The target is an ATP-cone domain-containing protein from the Microgenomates group.

Target sequence: MYKVQKKDGTQEDFDPNKILSGVKKAGGSEEDAQKVLSEIQAWLPTAAQNNVVKALDIRTKGLEVLEQVSPEVFTKFKSYEKPPTS

Starting nanobody, numbered sequentially along the chain: EVQLVESGGGLVQPGRSLTLSCAASGFTVMYKGMGWYRQAPGKQRELVAAIFGSRTKYADSVKGRFTISRDNAKNSIYLQMNSLRPEDTALYYCAKLRLGSTNYYDVGSVDYWGQGTQVTVSS

Predicted starting complex, target first:
Amino acid sequence: MYKVQKKDGTQEDFDPNKILSGVKKAGGSEEDAQKVLSEIQAWLPTAAQNNVVKALDIRTKGLEVLEQVSPEVFTKFKSYEKPPTS
Amino acid sequence: EVQLVESGGGLVQPGRSLTLSCAASGFTVMYKGMGWYRQAPGKQRELVAAIFGSRTKYADSVKGRFTISRDNAKNSIYLQMNSLRPEDTALYYCAKLRLGSTNYYDVGSVDYWGQGTQVTVSS
Repeated sequence: MYKVQKKDGTQEDFDPNKILSGVKKAGGSEEDAQKVLSEIQAWLPTAAQNNVVKALDIRTKGLEVLEQVSPEVFTKFKSYEKPPTS
Repeated sequence: EVQLVESGGGLVQPGRSLTLSCAASGFTVMYKGMGWYRQAPGKQRELVAAIFGSRTKYADSVKGRFTISRDNAKNSIYLQMNSLRPEDTALYYCAKLRLGSTNYYDVGSVDYWGQGTQVTVSS
């Protein structure tokens, strides 16, 4: 089971439902959401170190997929994350 | 149209440093796998360094001497090359990696290549 390291250093289990709900909140279809999840899951073995992957890298991978498959969802997904602090 | 334009190559003495730049257009480097590859005369093109998100990867031969970096505002990647050796002499290529690539050592992972910039390390 992969762990996700958050910006504050804490870890949580990788949760596919967070990916799916995030894409759908940005206006993505179920098909868009499943594509993003599939690409992230296929990439996880190469991205993780000791089964830990950074949350920001998961976000980057999701945006990579969305930019290619749905630019409108990509733009909205990017805006749903926490506002930039600076 | 995707374009990758390398610059910064040249002739330098062993032990010196050089910085390569690659300006990208037609896509956003921030969300892509990007890399530097090199090809010495008579040799196959090989990975030098790659970057995706916060992750970097280096060929063993350059680890500790070369650093890949990204400037998202300039849509560019860089290769800082320190402690250069004659063996580093090669044509250096900027590359955009394919969506879903997992083996950066395989040049089949590359989606688009730049034209290359020559680095020559000679006394």

All structures and binding outcomes here come from computation, and none has been measured experimentally.

## Design 1: K32N

The CDR1 mutation K32N lowers predicted affinity. The binder's Lys32 forms a salt bridge with Glu67 on a target helix, which a shorter, neutral asparagine cannot reproduce. That loss is a plausible cause, though the variant has no reliable pose. The starting design remains the incumbent.

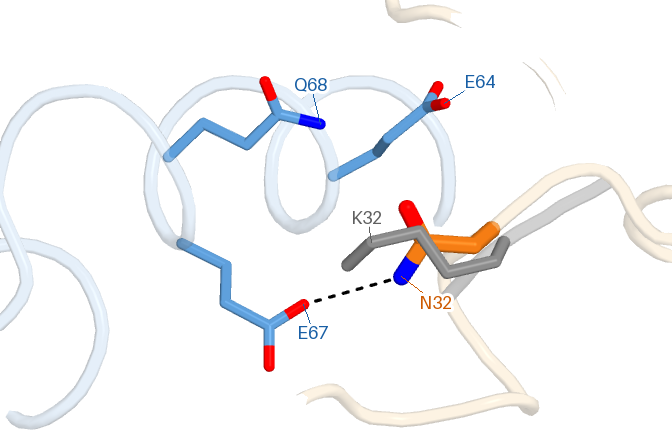
K32N beside target Glu64, Glu67 and Gln68, with the old side chain gray, the new one orange and target residues blue. Each close-up shows one of several predicted models, with close polar atoms joined by dashes; some don't hold up in repeat predictions, and the text doesn't count them.

## Design 2: M30V

With M30V in CDR1, predicted affinity falls sharply. Met30 only grazes target Thr60, and the variant cannot be placed with confidence, so the contacts do not explain so large a loss. Methionine stays.

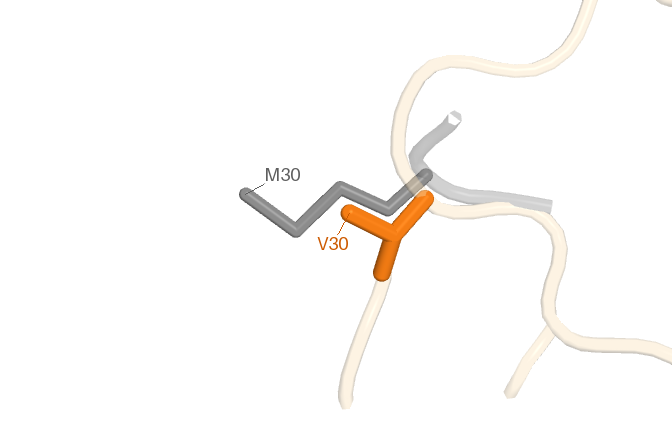
M30V laid onto the incumbent's pose, with no target residue close enough to draw.

## Design 3: L99I

Predicted affinity falls with L99I in CDR3. Leu99 rests against the target's helical Glu64, Val65 and Gln68. Isoleucine is equally large but branches nearer the backbone, which may fit this surface less well; its own contacts are uncertain.

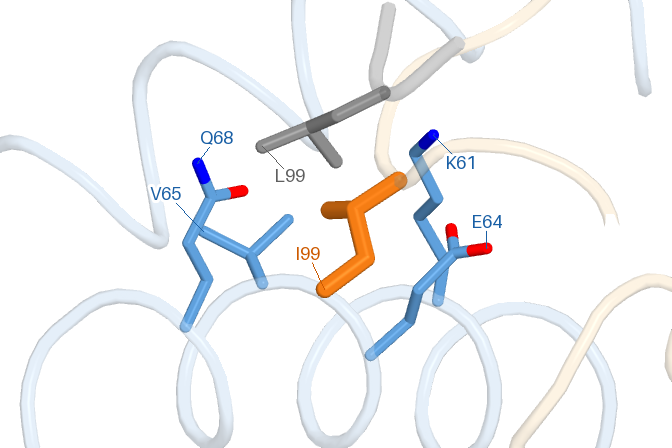
L99I beside target Lys61, Glu64, Val65 and Gln68.

## Design 4: G53A

G53A in CDR2 raises predicted affinity and gives a new incumbent. Gly53 scarcely reaches target Asp57 and Thr60, whereas alanine packs against both. The added methyl group probably fills a small gap against the helix and may also stiffen the loop.

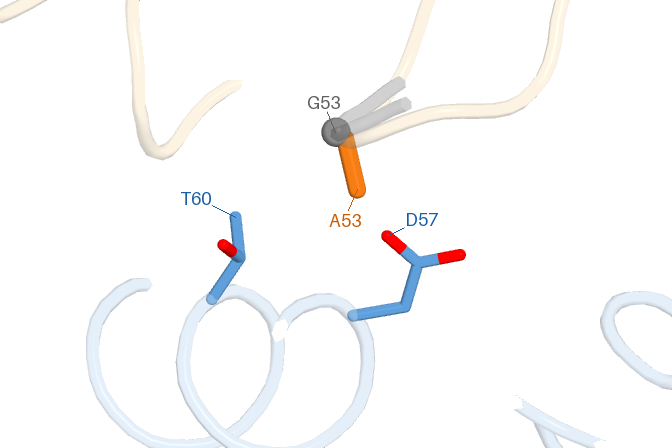
G53A beside target Asp57 and Thr60.

## Design 5: F52M

F52M in CDR2 brings a steep fall in predicted affinity. The Phe52 ring lies against target Trp43, Thr60, Lys61 and Glu64, whose carbon atoms offer a packing surface even where the side chains end in charges. Flexible methionine yields no dependable pose, perhaps for want of a broad, rigid face.

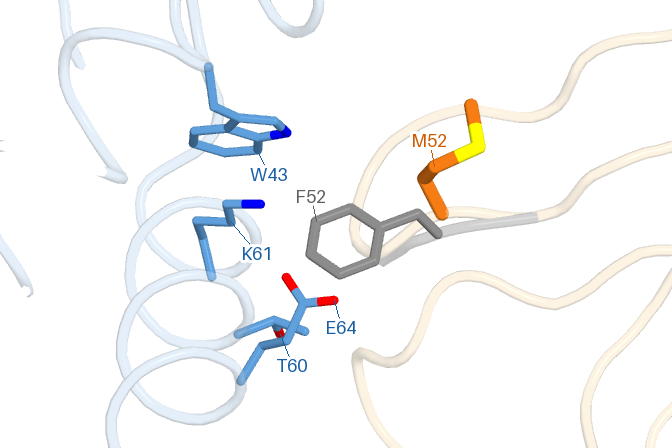
F52M laid onto the incumbent's pose, among target Trp43, Thr60, Lys61 and Glu64.

## Design 6: M30H, K32H and L99H

When M30H, K32H and L99H are combined, predicted affinity falls far. In the incumbent, Met30 now touches target Pro84, Lys32 pairs with target Glu67, and Leu99 covers its helical patch. Polar, mostly neutral histidine seems a poor substitute in each role, but the pose is uncertain and the effects cannot be separated.

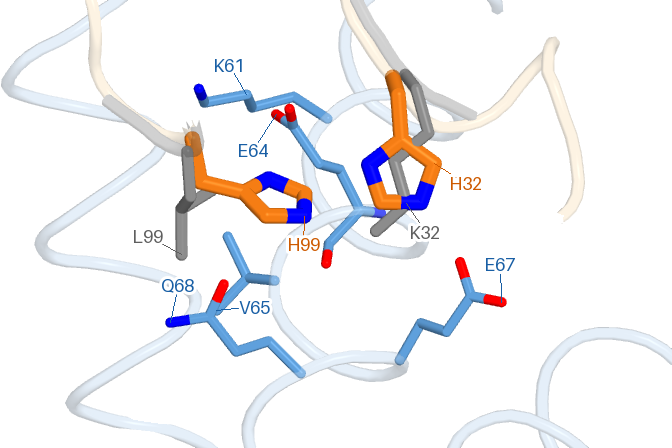
L99H and K32H laid onto the incumbent's pose, near target Glu64, Val65, Glu67 and Gln68.

## Design 7: T28R

Predicted affinity rises with T28R in CDR1, and the mutation is carried forward. Thr28 only brushes target Glu67, and arginine makes no consistent contact at all. Longer-range attraction to the acidic helix is conceivable, but the contacts leave the gain unexplained.

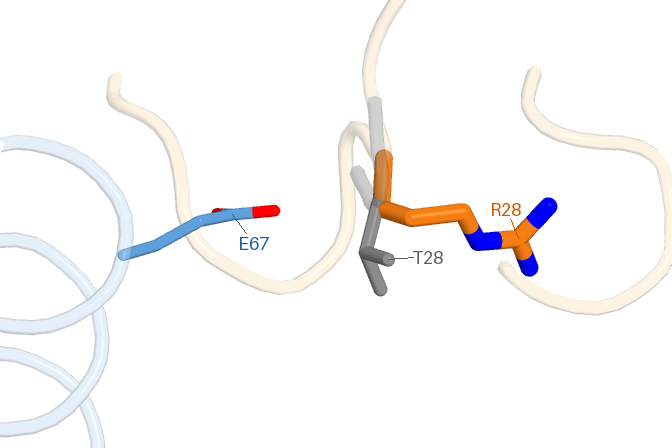
T28R near target Glu67.

## Design 8: K32N

Repeated alongside Ala53 and Arg28, K32N makes predicted affinity fall sharply. Again the salt bridge to target Glu67 is given up and no trustworthy pose emerges. The charge of the binder's Arg28 apparently cannot stand in for that of Lys32.

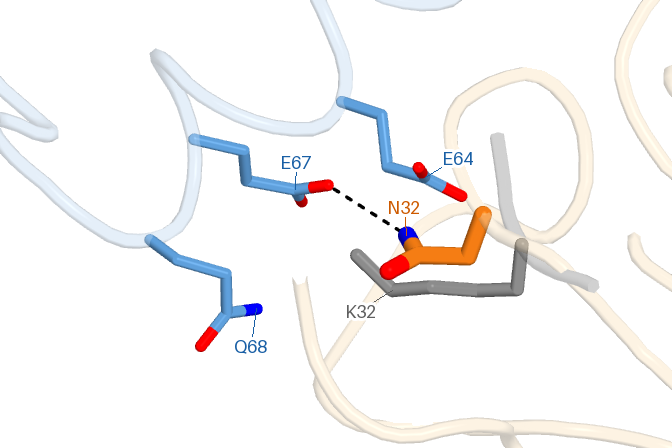
K32N beside target Glu64, Glu67 and Gln68.

## Design 9: R28T, K32N and R55Y

Together, R28T, K32N and R55Y raise predicted affinity, and this design becomes the incumbent. In CDR2, Arg55 touches and hydrogen-bonds to target Gln49. Tyrosine instead packs against target Trp43, Ala47 and Asp57, with hydrogen bonds to the Ala47 backbone and to Asp57.

In CDR1, the restored Thr28 hydrogen-bonds to target Glu67 through both backbone and side chain, and Asn32 replaces the salt bridge to Glu67 with a hydrogen bond. The binder's Tyr31 also gains contact with target Thr60. Since K32N alone loses and R28T undoes a gain, tyrosine is the likeliest contributor, although this design does not isolate it.

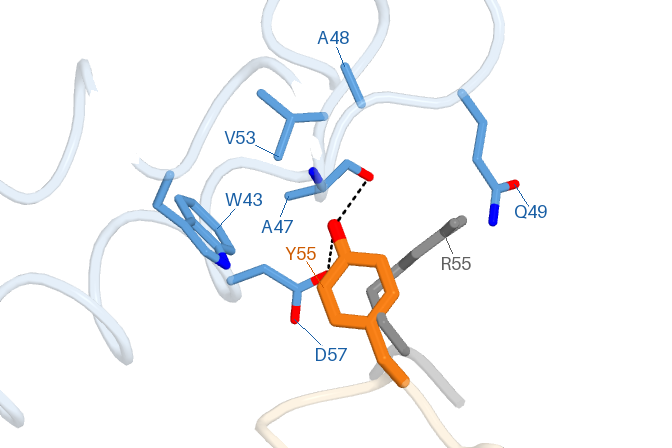
R55Y among target Trp43, Ala47, Gln49 and Asp57.

## Design 10: G100E

With G100E in CDR3, predicted affinity rises, and the glutamate is kept. Gly100 makes only faint contact with target Glu39 and Lys61. The new carboxylate sits near Glu39, which should be repulsive, but the binder's Leu99 gains a backbone hydrogen bond to Lys61. A better-seated loop may outweigh the cost of like charges.

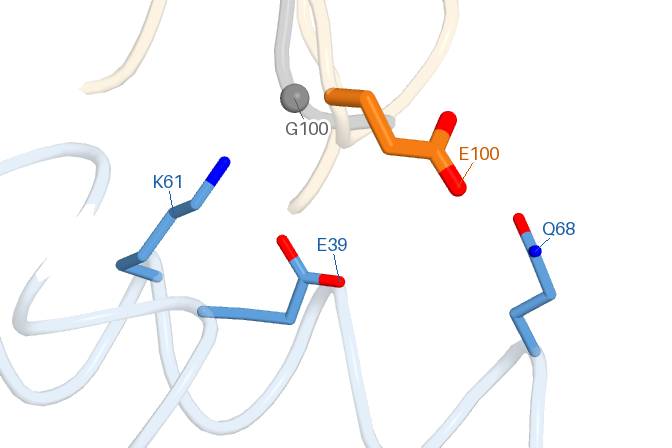
G100E near target Glu39, Lys61 and Gln68.

## Design 11: F52W

Predicted affinity falls steeply with F52W. Tryptophan keeps the packing against target Trp43, Thr60 and Lys61, reaches Asp57 and hydrogen-bonds to Glu64. However, the binder's Ala53 loses its packing against Asp57, and Ser54 loses its hydrogen bonds to the same residue. The larger ring seems to displace the neighboring part of CDR2.

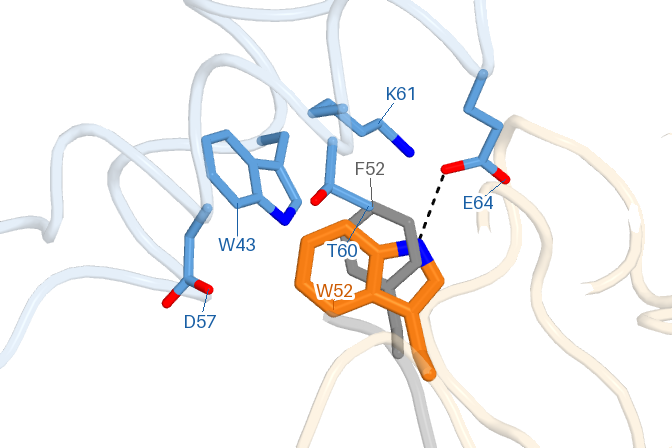
F52W among target Trp43, Asp57, Thr60, Lys61 and Glu64.

## Design 12: S54T

S54T in CDR2 causes a large fall in predicted affinity. Threonine preserves serine's backbone and side-chain hydrogen bonds to target Asp57 and adds packing there, but the binder's Tyr55 loses contact with target Trp43. Even one extra methyl group may shift this closely fitted loop.

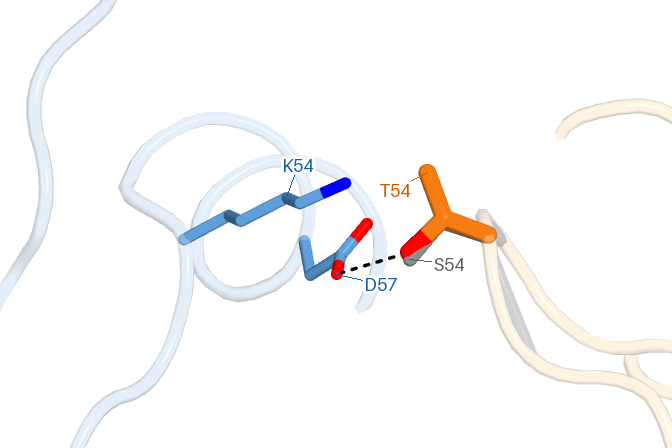
S54T beside target Lys54 and Asp57.

## Design 13: S54F

With S54F, predicted affinity again falls far. Phenylalanine lacks the hydroxyl that serine offers target Asp57, and its bulk probably crowds the site. No reliable pose is available to confirm this.

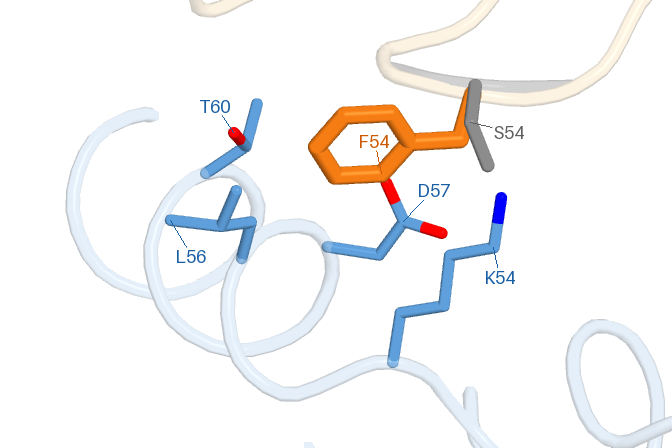
S54F laid onto the incumbent's pose, near target Lys54, Leu56, Asp57 and Thr60.

## Design 14: Y55R

The reversion Y55R sharply lowers predicted affinity and leaves the pose uncertain. It isolates position 55, showing that the incumbent depends on tyrosine there. Although arginine could in principle pair with target Asp57, it apparently cannot replace a ring that packs against target Trp43 and Ala47 while carrying a hydrogen-bonding group.

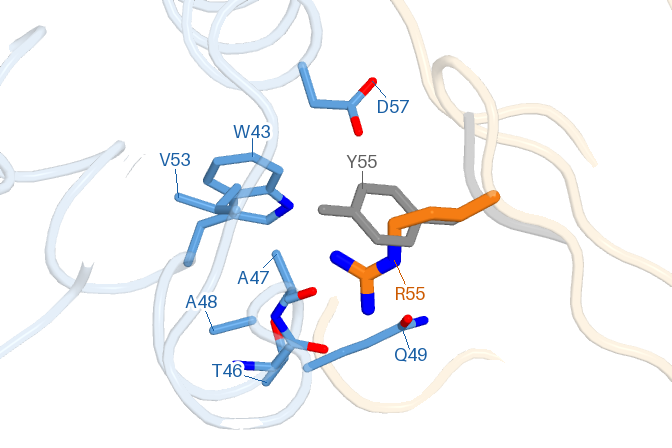
Y55R laid onto the incumbent's pose, among target Trp43, Ala47, Gln49 and Asp57.

## Design 15: F27L

Predicted affinity falls with F27L in CDR1. Both side chains merely skim target Glu67, so the contacts offer no explanation. Phenylalanine may help support the loop from within the nanobody.

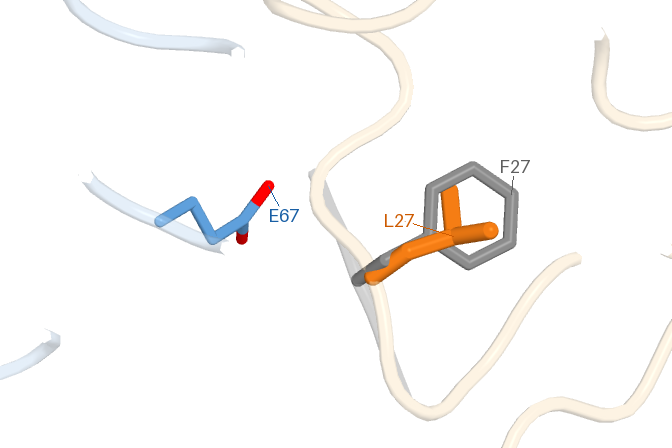
F27L near target Glu67.

## Design 16: L99F

L99F leaves predicted affinity essentially unchanged, so the incumbent stands. Phenylalanine retains leucine's packing against target Glu39, Glu64, Val65 and Gln68 and the backbone hydrogen bond to Lys61, and also reaches target Lys35 and Val69. The binder's Glu100 is no longer close to Glu39, but its Thr102 loses contact with target Thr46. These changes may cancel.

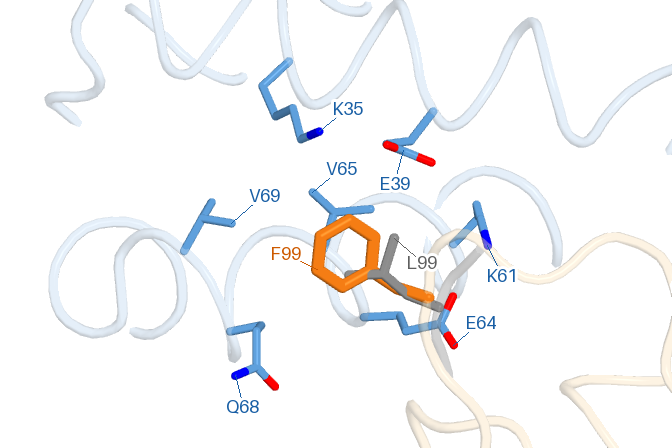
L99F among target Lys35, Glu39, Glu64, Val65, Gln68 and Val69.

## Design 17: F27L, T28I and S54G

Combining F27L, T28I and S54G makes predicted affinity fall steeply, with no dependable pose. F27L is already unfavorable alone, and the other mutations remove hydroxyls that bond to target Glu67 and Asp57, respectively. Each mutation's share of the loss is unknown.

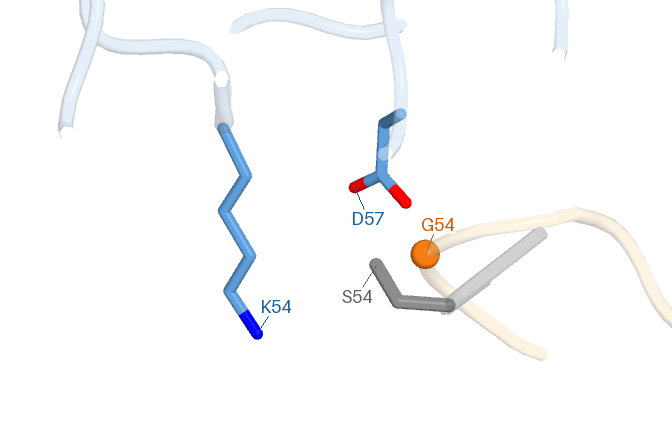
S54G laid onto the incumbent's pose, beside target Lys54 and Asp57.

## Design 18: F52A, E100K and T102S

With F52A, E100K and T102S, predicted affinity falls far and the binder cannot be placed reliably. Losing the Phe52 ring is a likely cause, given the other results at that position. Lys100 might suit target Glu39, and Ser102 might pack less well against target Thr46, but neither is tested alone.

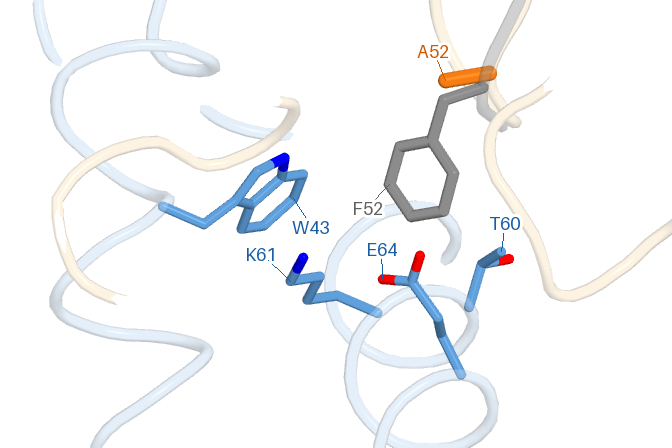
F52A laid onto the incumbent's pose, among target Trp43, Thr60, Lys61 and Glu64.

## What the predictions favor

Design 10 is the best overall. It differs from the start by K32N, G53A, R55Y and G100E, and has far higher predicted affinity and a confidently modelled interface.

Final sequence: EVQLVESGGGLVQPGRSLTLSCAASGFTVMYNGMGWYRQAPGKQRELVAAIFASYTKYADSVKGRFTISRDNAKNSIYLQMNSLRPEDTALYYCAKLRLESTNYYDVGSVDYWGQGTQVTVSS

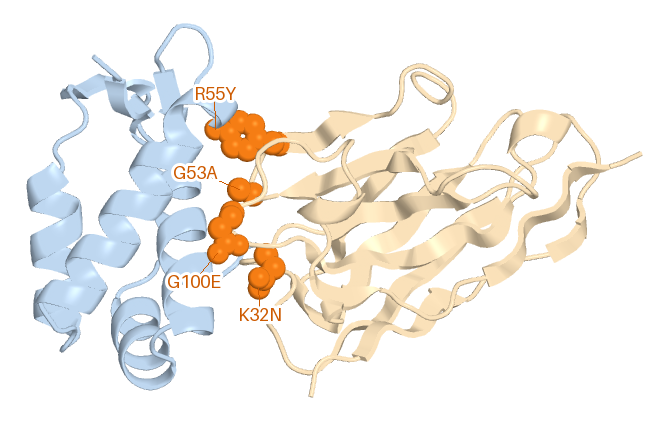
The final complex, with the target pale blue, the binder pale orange and side chains that differ from the start as orange spheres.

The predictions favor a closely fitted CDR2 over target Trp43, Asp57 and Thr60. That means phenylalanine at binder position 52, a small alanine at 53, serine at 54 to hydrogen-bond with Asp57, and tyrosine at 55 for both packing and hydrogen bonding.

In CDR1 they favor Phe27, Met30 and polar partners for target Glu67. Thr28 and Asn32 serve in the final design, although Arg28 and Lys32 do better while the binder still has Arg55. Tyr31, never varied, lies against target Thr60, Leu63, Phe74 and Lys78. In CDR3, leucine or phenylalanine suits position 99, and glutamate outperforms glycine at 100 despite the nearby target Glu39.

The predictions disfavor branching near the backbone at binder positions 30 and 99, loss of the rings at 52 and 55, and extra bulk at 52 or 54, where a new contact can come at the expense of its neighbors.